# Side-chain swaps in an antibody Fv against 7,8-dihydroneopterin aldolase

Target, 7,8-dihydroneopterin aldolase: MNDKIFLEGMRFYGYHGVLEAENEIGQIFLVDIYLTLDLKDAGESDSVFETVNYADVYEDVKEIMEGTPVNLLEHLAEHIAKRINSHYNRVMETRVRITKENPPIPGHYKGVGIEITRVNQS

Starting Fv, numbered sequentially along each chain: VH: EVQLQQSGAEIVRSGASVKLSCAASGFTSTNYQEHWVKQRPEQGLEWIGWIVFDADYAAYAPKFQGKATMTADTSSNTAYLQLSRLTSEDTAVYFCNGLELISVDEITRYWGQGTTLTVSS VL: DVLMTQTPLSLPVSLGDQASISCRSSQSHVSINGDYFLEWYLQKPGQSPKLLIYKVSNRHSGVPDRFSGSGSGTDFTLKISRVEAEDLGVYYCFQIKGKQATFGGGTKLEIK

Modelled complex:
Amino acid sequence: MNDKIFLEGMRFYGYHGVLEAENEIGQIFLVDIYLTLDLKDAGESDSVFETVNYADVYEDVKEIMEGTPVNLLEHLAEHIAKRINSHYNRVMETRVRITKENPPIPGHYKGVGIEITRVNQS
Amino acid sequence: EVQLQQSGAEIVRSGASVKLSCAASGFTSTNYQEHWVKQRPEQGLEWIGWIVFDADYAAYAPKFQGKATMTADTSSNTAYLQLSRLTSEDTAVYFCNGLELISVDEITRYWGQGTTLTVSS
Amino acid sequence: DVLMTQTPLSLPVSLGDQASISCRSSQSHVSINGDYFLEWYLQKPGQSPKLLIYKVSNRHSGVPDRFSGSGSGTDFTLKISRVEAEDLGVYYCFQIKGKQATFGGGTKLEIK
Repeated sequence: MNDKIFLEGMRFYGYHGVLEAENEIGQIFLVDIYLTLDLKDAGESDSVFETVNYADVYEDVKEIMEGTPVNLLEHLAEHIAKRINSHYNRVMETRVRITKENPPIPGHYKGVGIEITRVNQS
Repeated sequence: EVQLQQSGAEIVRSGASVKLSCAASGFTSTNYQEHWVKQRPEQGLEWIGWIVFDADYAAYAPKFQGKATMTADTSSNTAYLQLSRLTSEDTAVYFCNGLELISVDEITRYWGQGTTLTVSS
Repeated sequence: DVLMTQTPLSLPVSLGDQASISCRSSQSHVSINGDYFLEWYLQKPGQSPKLLIYKVSNRHSGVPDRFSGSGSGTDFTLKISRVEAEDLGVYYCFQIKGKQATFGGGTKLEIK
């Protein structure tokens, strides 16, 4: 299955990280999400009940990203993937990418981040 | 180098609203924070809150929730401070102030010249 | 709600004196790495505040070495080793802690 719903370039201000500058000053986190599911029935029926509402997915991601700070991007991504896979039975697989564009880390790069993929085993 | 240009002095009737502006240029970080600070005549500095340009996020001091609304226009790099239901307590100089974190060991601050707001009866 | 209490409110000095200004936070601040986002400002009449010290003890570029900051936890101090005429004005501490930030009430440094 290669059909996807995606939310790209979501930006949230958060205090996640292990550095005190990250915890006290904060930074923008960039989140990209790709949901693998079968879109054929929705495309044929024009029915909102045959798909996943990406506005609801956005609010799930926002709640986690703007919630209680955590240490690792890996933990954030895991929590997001589990939330989505649990809330939306139609989703077969959730891919989550989280990026710090301007972390307080010296270097010349566009950002640093992680990406995980989690199959829904419901 | 970051530069902040604030809007001109305002005289506004009690009970009305006003919108002050602060145009920023020269910052390079998407994490650049635009802070607002109030100073009543012959009194101290009060932190109102801060906003970023590239995210739907603002933080407010509790005293200013419901009084102040901060917005930003990313295309012009201009931050706005709207003050509602004006009273004589709102007569003050309002500063905008930029914060840029260069590294874990270095913070840079930039200040506007201030905008004088006078609330008349 | 974080309150920052500055003492004294007014500090009369003679030029050449040492001056000491205290700032106390109402909330206990536990720093894992010793990093406190505590700043000191000087404001002269009719001017915007100018940053003197950031992260407790780091002098901002161009600030004379007669200014020093120290402290941890809830208690922070700004010292001026030899007061000069250009040092007169109102000093403020400022703390950033997560979503919140707070100025102290100010300390006026003035000639006796």

All structures and outcomes here are model predictions, untested by experiment.

Step 1. Do L to T at heavy position 99 and N to S at light position 33 bring stronger binding than the starting design's? Result: No, predicted binding weakens, and both swaps are dropped. Heavy L99 in CDR-H3 rests against target I25, a contact the shorter threonine cannot hold. Light S33 in CDR-L1 adds contact with target E20, but heavy W50 leaves target Y13 and hydrogen bonds to the target backbone at I25 and N102 disappear. Lost hydrophobic contact may be responsible, though neither swap is tested alone.

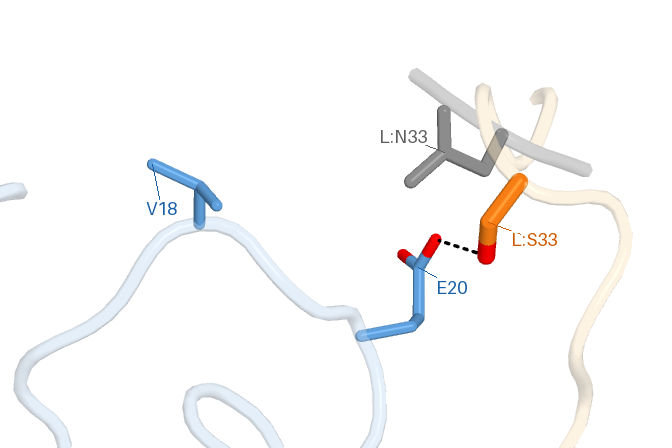
N to S at light position 33, with the old side chain in gray, the new one in orange and target V18 and E20 in blue. Throughout, dashed lines are the polar contacts of just the one model drawn; the description keeps to bonds found in a majority of the models.

Step 2. What is the binding outcome of F to L at light position 37? Result: A large predicted reduction, so the starting design stays. This CDR-L1 phenylalanine lies across target helix residues E20, A21, E24 and I25. With leucine, the complex cannot be modelled reliably, so its contacts are unknown. The broad, flat ring probably covers the helix in a way leucine cannot.

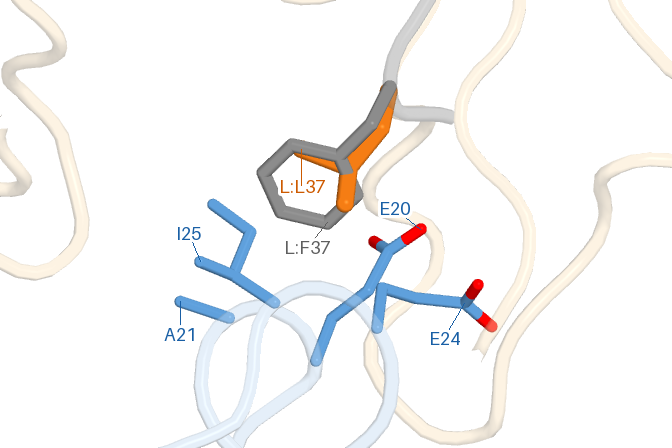
F to L at light position 37, with target E20, A21, E24 and I25.

Step 3. Does binding rise after G to R at light position 98? Result: Yes, it is predicted to rise, and this becomes the best design so far. Arginine keeps the glycine's main-chain hydrogen bond from CDR-L3 to the backbone of target E24. It also lies against target Y15, replacing a hydrogen bond there, and bonds to the backbone of target N23. A long side chain with a hydrogen-donating tip suits both jobs, which seems to outweigh losses elsewhere, including the contact of heavy L99 with target I25.

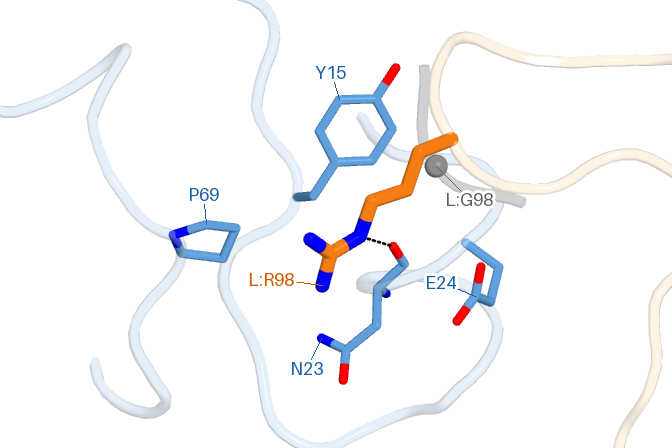
G to R at light position 98, with target Y15, N23, E24 and P69.

Step 4. How do G to I at light position 34 and F to Y at light position 37 rate for binding? Result: Very harmful, the prediction says, and neither is kept. Light Y37 retains the ring's contacts and adds a hydrogen bond to the backbone of target A21. Light G34 only grazed target E20 and isoleucine finds no lasting partner, while neighbouring light N33 and D35 lose contacts with that glutamate. Replacing a flexible glycine may distort CDR-L1, but the tyrosine could also be at fault.

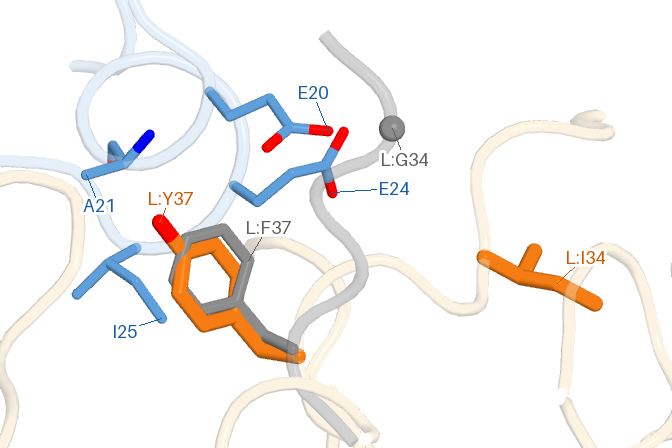
G to I at light position 34 and F to Y at light position 37, with target E20, A21, E24 and I25.

Step 5. Does A to D at heavy position 55 give stronger binding than the best design so far? Result: No, modelled binding weakens sharply, and alanine stays. This CDR-H2 position trades a nonpolar contact with target I28 for a salt bridge to target R11. The backbones of heavy D54 and T30 also lose hydrogen bonds to target R11 and N102, respectively. Charge pairing apparently fails to repay these losses.

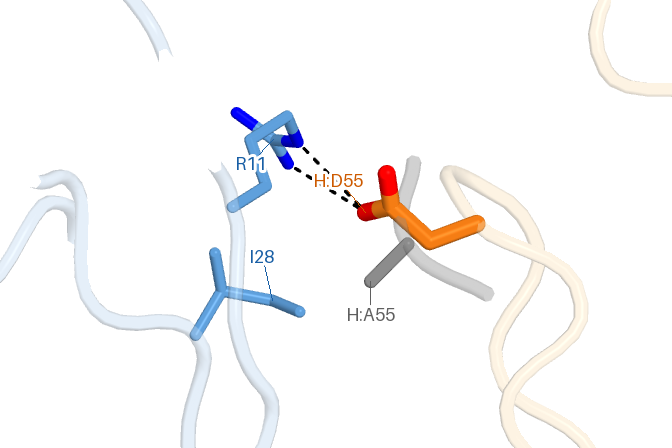
A to D at heavy position 55, with target R11 and I28.

Step 6. What does N to S at heavy position 31 do to binding? Result: No meaningful shift is predicted, and the swap is set aside. Like asparagine, serine at this CDR-H1 site touches target Q27 and hydrogen-bonds to the backbone of target I28. The bond to target N102 goes, while heavy T30 gains one to target E101. The longer amide appears dispensable.

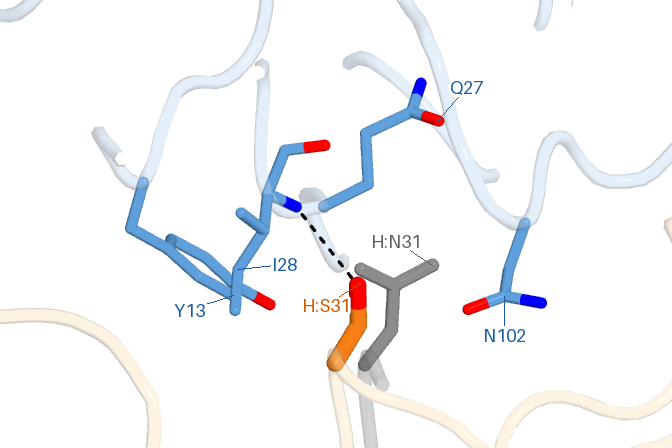
N to S at heavy position 31, with target Y13, Q27, I28 and N102.

Step 7. Does binding rise after D to S at light position 35? Result: No, computed binding stays flat, so aspartate remains. Serine removes a negative charge from beside target E20 while still touching it. Any relief from repulsion may be small, or offset by the loss of the hydrogen bond from the light N33 backbone to the same glutamate.

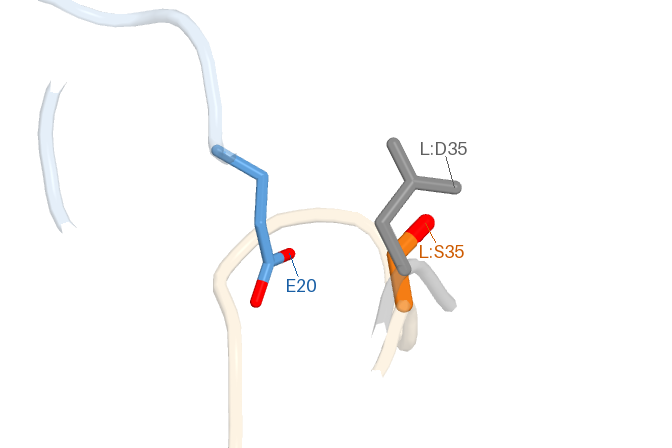
D to S at light position 35, with target E20.

Step 8. How does T to Y at heavy position 28 rate? Result: Harmful to predicted binding, and it is dropped. The CDR-H1 threonine only brushes target N102, and tyrosine makes no stable contact with the target. Nearby heavy T30 loses its backbone hydrogen bond to target N102, though some packing is gained elsewhere. These contacts do not clearly explain the decline.

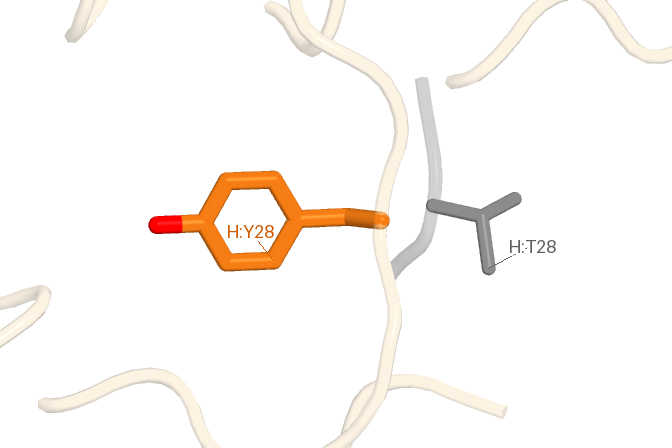
T to Y at heavy position 28, with no target residue near enough to draw.

Step 9. Do S to T at heavy position 103 and N to R at light position 33 strengthen binding? Result: No, predicted binding matches the best design so far, which is retained. Threonine in CDR-H3 settles against target P106, which serine hardly reached. Light R33 bonds to the backbone of target V18 in place of the earlier bond to target E20. The swaps could each be neutral or could cancel.

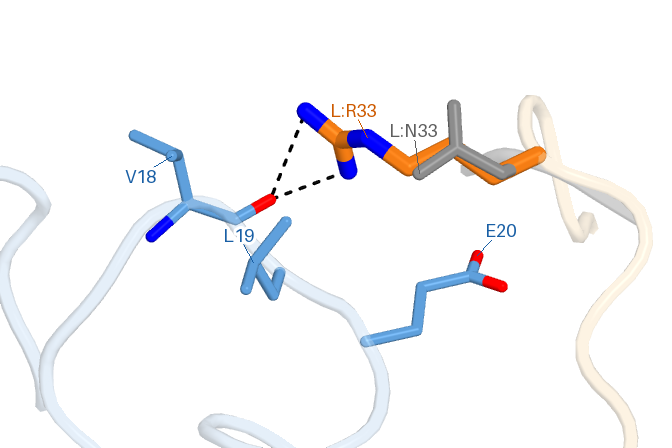
N to R at light position 33, with target V18, L19 and E20.

Step 10. What is the binding outcome of N to G at heavy position 31? Result: No real change is expected, and asparagine stays. Glycine gives up the side chain's packing and hydrogen bonds, merely skimming target Y13 and I28. Together with step 6, this suggests that the well-connected asparagine contributes little overall.

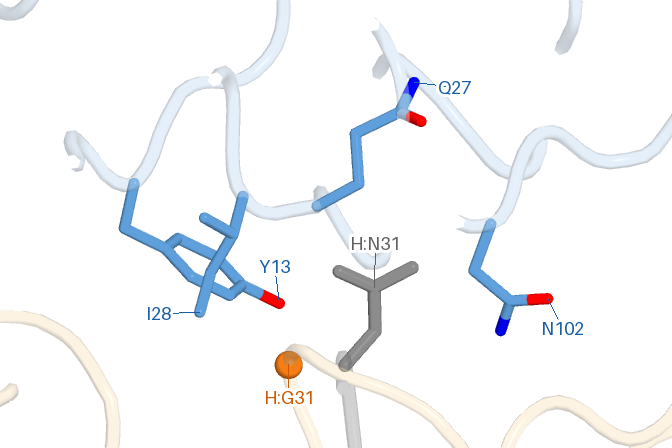
N to G at heavy position 31, with target Y13, Q27, I28 and N102.

Step 11. Does binding rise after D to R at light position 35? Result: No, it is predicted to fall, and the swap is discarded. Aspartate touched target E20 despite their like charges, whereas arginine forms no salt bridge or other persistent contact. Light N33 also loses its bond to target E20. Since serine was tolerated, fit probably matters more here than charge.

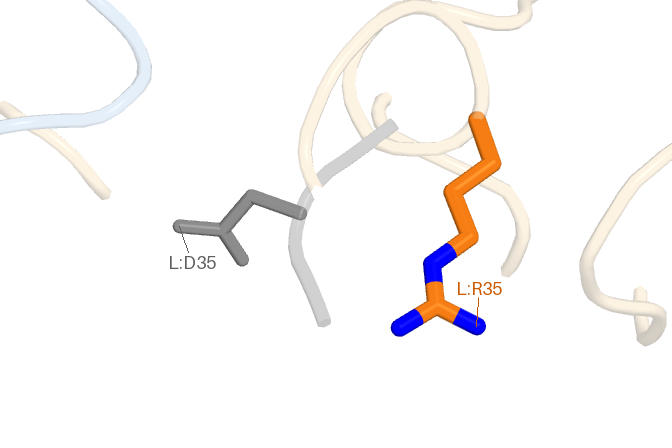
D to R at light position 35, with the old binder overlaid on the new pose and no target residue near enough to draw.

Step 12. How does Y to F at heavy position 57 rate? Result: Neutral for modelled binding, so tyrosine stays. Without its hydroxyl, this CDR-H2 ring loses its hydrogen bond and packing with target Y15. It remains on target Y13 and picks up target R11 and F12, which may compensate.

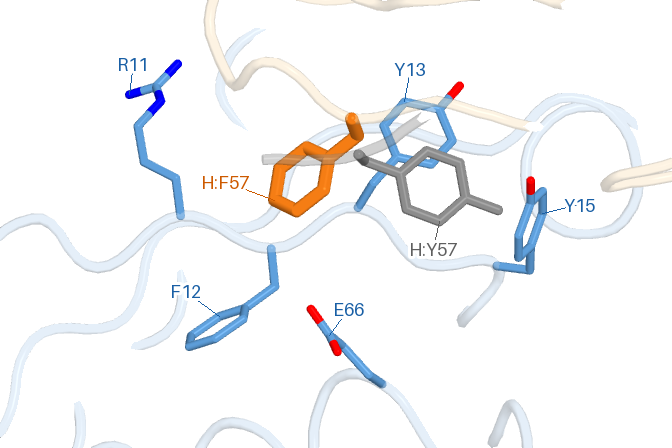
Y to F at heavy position 57, with target R11, F12, Y13, Y15 and E66.

Step 13. Does V to W at heavy position 104 bring stronger binding? Result: No, predicted binding is level with the best design so far, and the swap is left out. Valine in CDR-H3 touches target L19 and P104, and tryptophan extends this to target A21, E22 and Q27. However, heavy T30 and N31 lose their hydrogen bonds to target N102, so the extra bulk may cost as much as it gains.

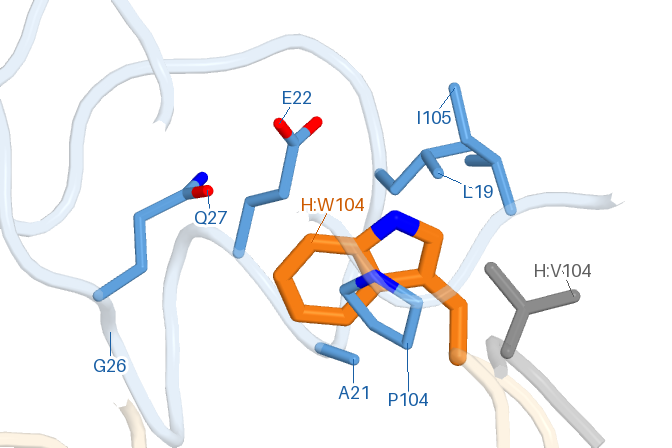
V to W at heavy position 104, with target residues including L19, A21, E22, Q27 and P104.

Step 14. What does V to D at heavy position 104 do to binding? Result: An improvement is predicted, and the swap is carried forward. Aspartate exchanges valine's nonpolar contacts for a hydrogen bond to the backbone of target A21. Backbone NH groups near the start of a helix are good partners for a carboxylate, which may explain why it helps where tryptophan does not. Light I32 also gains contact with target E20, and light R98 a hydrogen bond to target N23.

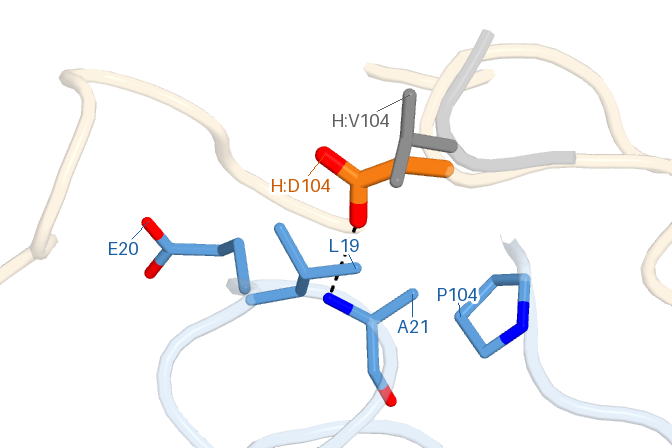
V to D at heavy position 104, with target L19, E20, A21 and P104.

Step 15. Does binding rise after S to G at light position 31? Result: No, it stays flat in the prediction, and serine remains. The CDR-L1 serine hydrogen-bonds to target E20 through its side chain, and glycine does so through its backbone. One donor seems to stand in for the other.

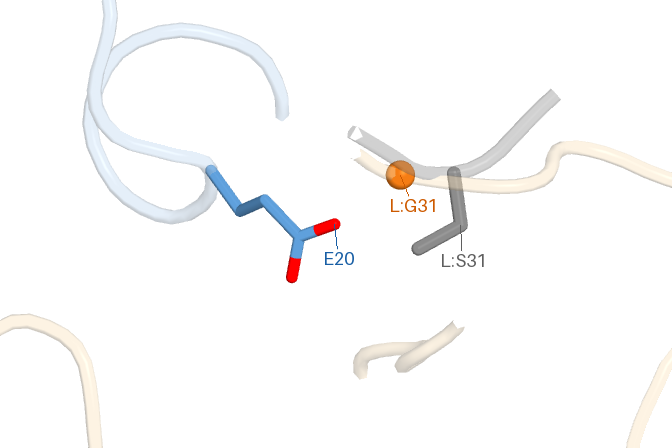
S to G at light position 31, with target E20.

Step 16. How do A to I at heavy position 55 and K to R at light position 97 rate? Result: Beneficial for predicted binding, and both join the best design so far. Heavy A55 by now touches target R11 and I28, and the larger isoleucine also reaches target Y13. In CDR-L3, arginine keeps lysine's salt bridge to target E24 and adds packing against it. Fuller packing at either site could account for the gain, as neither swap is isolated.

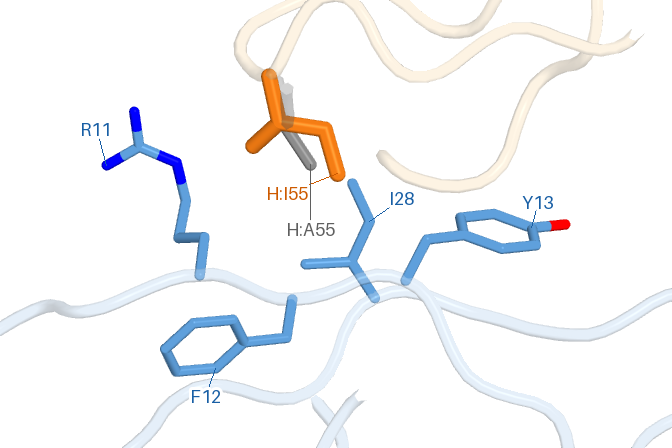
A to I at heavy position 55, with target R11, F12, Y13 and I28.

Step 17. Do I to E at heavy position 55 and S to L at heavy position 103 strengthen binding? Result: No, predicted binding weakens greatly, and both are dropped. Glutamate loses isoleucine's hold on target R11, Y13 and I28. Leucine keeps serine's contact with target P106 and adds target I105. The echo of step 5 suggests that an acid suits heavy position 55 poorly, although leucine may share the blame.

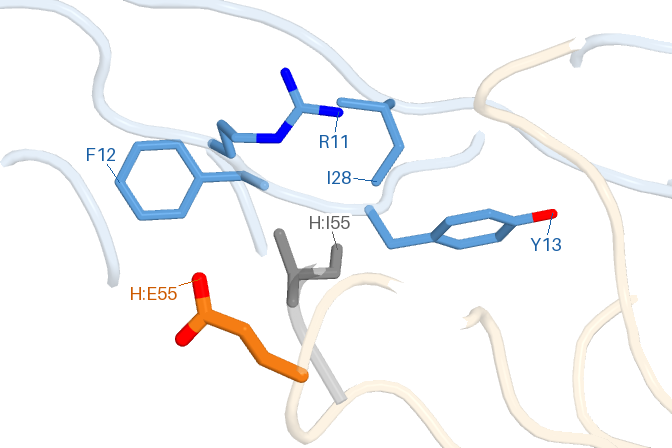
I to E at heavy position 55, with target R11, F12, Y13 and I28.

The best design overall comes from step 16 and is predicted to bind far better than the start. It carries G to R at light position 98, V to D at heavy position 104, A to I at heavy position 55 and K to R at light position 97.

Final Fv: VH: EVQLQQSGAEIVRSGASVKLSCAASGFTSTNYQEHWVKQRPEQGLEWIGWIVFDIDYAAYAPKFQGKATMTADTSSNTAYLQLSRLTSEDTAVYFCNGLELISDDEITRYWGQGTTLTVSS VL: DVLMTQTPLSLPVSLGDQASISCRSSQSHVSINGDYFLEWYLQKPGQSPKLLIYKVSNRHSGVPDRFSGSGSGTDFTLKISRVEAEDLGVYYCFQIRRKQATFGGGTKLEIK

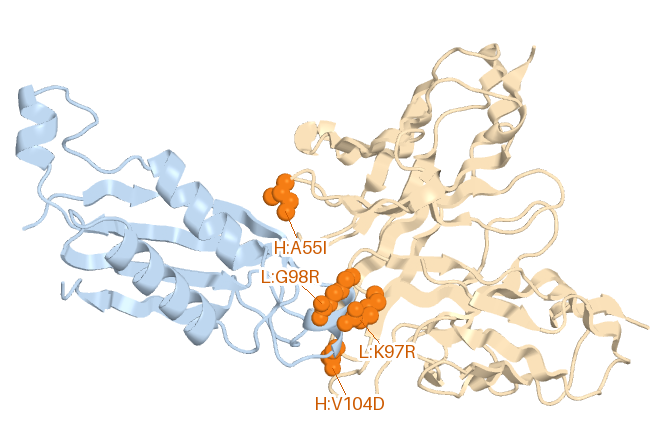
The whole final complex, with the target in pale blue, the binder in pale orange and side chains that differ from the start as orange spheres.

The predictions favor a binder that grips the target helix around E20 to I25. That means phenylalanine at light 37 to cover it, arginine at light 98 to reach target Y15 and N23, and aspartate at heavy 104 to accept hydrogen bonds from its backbone. Isoleucine at heavy 55, on the target's strand residues, and arginine at light 97, on target E24, are favored as a pair. Heavy W50, V52 and Y57 surround target Y13, and heavy L99 and light I96 meet target I25, though most of these go untested. Heavy 31 and light 31 tolerate smaller residues.

The predictions argue against an acid at heavy 55, leucine at light 37, arginine at light 35 and tyrosine at heavy 28. Shortening heavy L99 or enlarging light G34 also looks risky, on the evidence of paired swaps only. Neither added bulk nor an opposite charge near a charged target residue is enough by itself to improve predicted binding.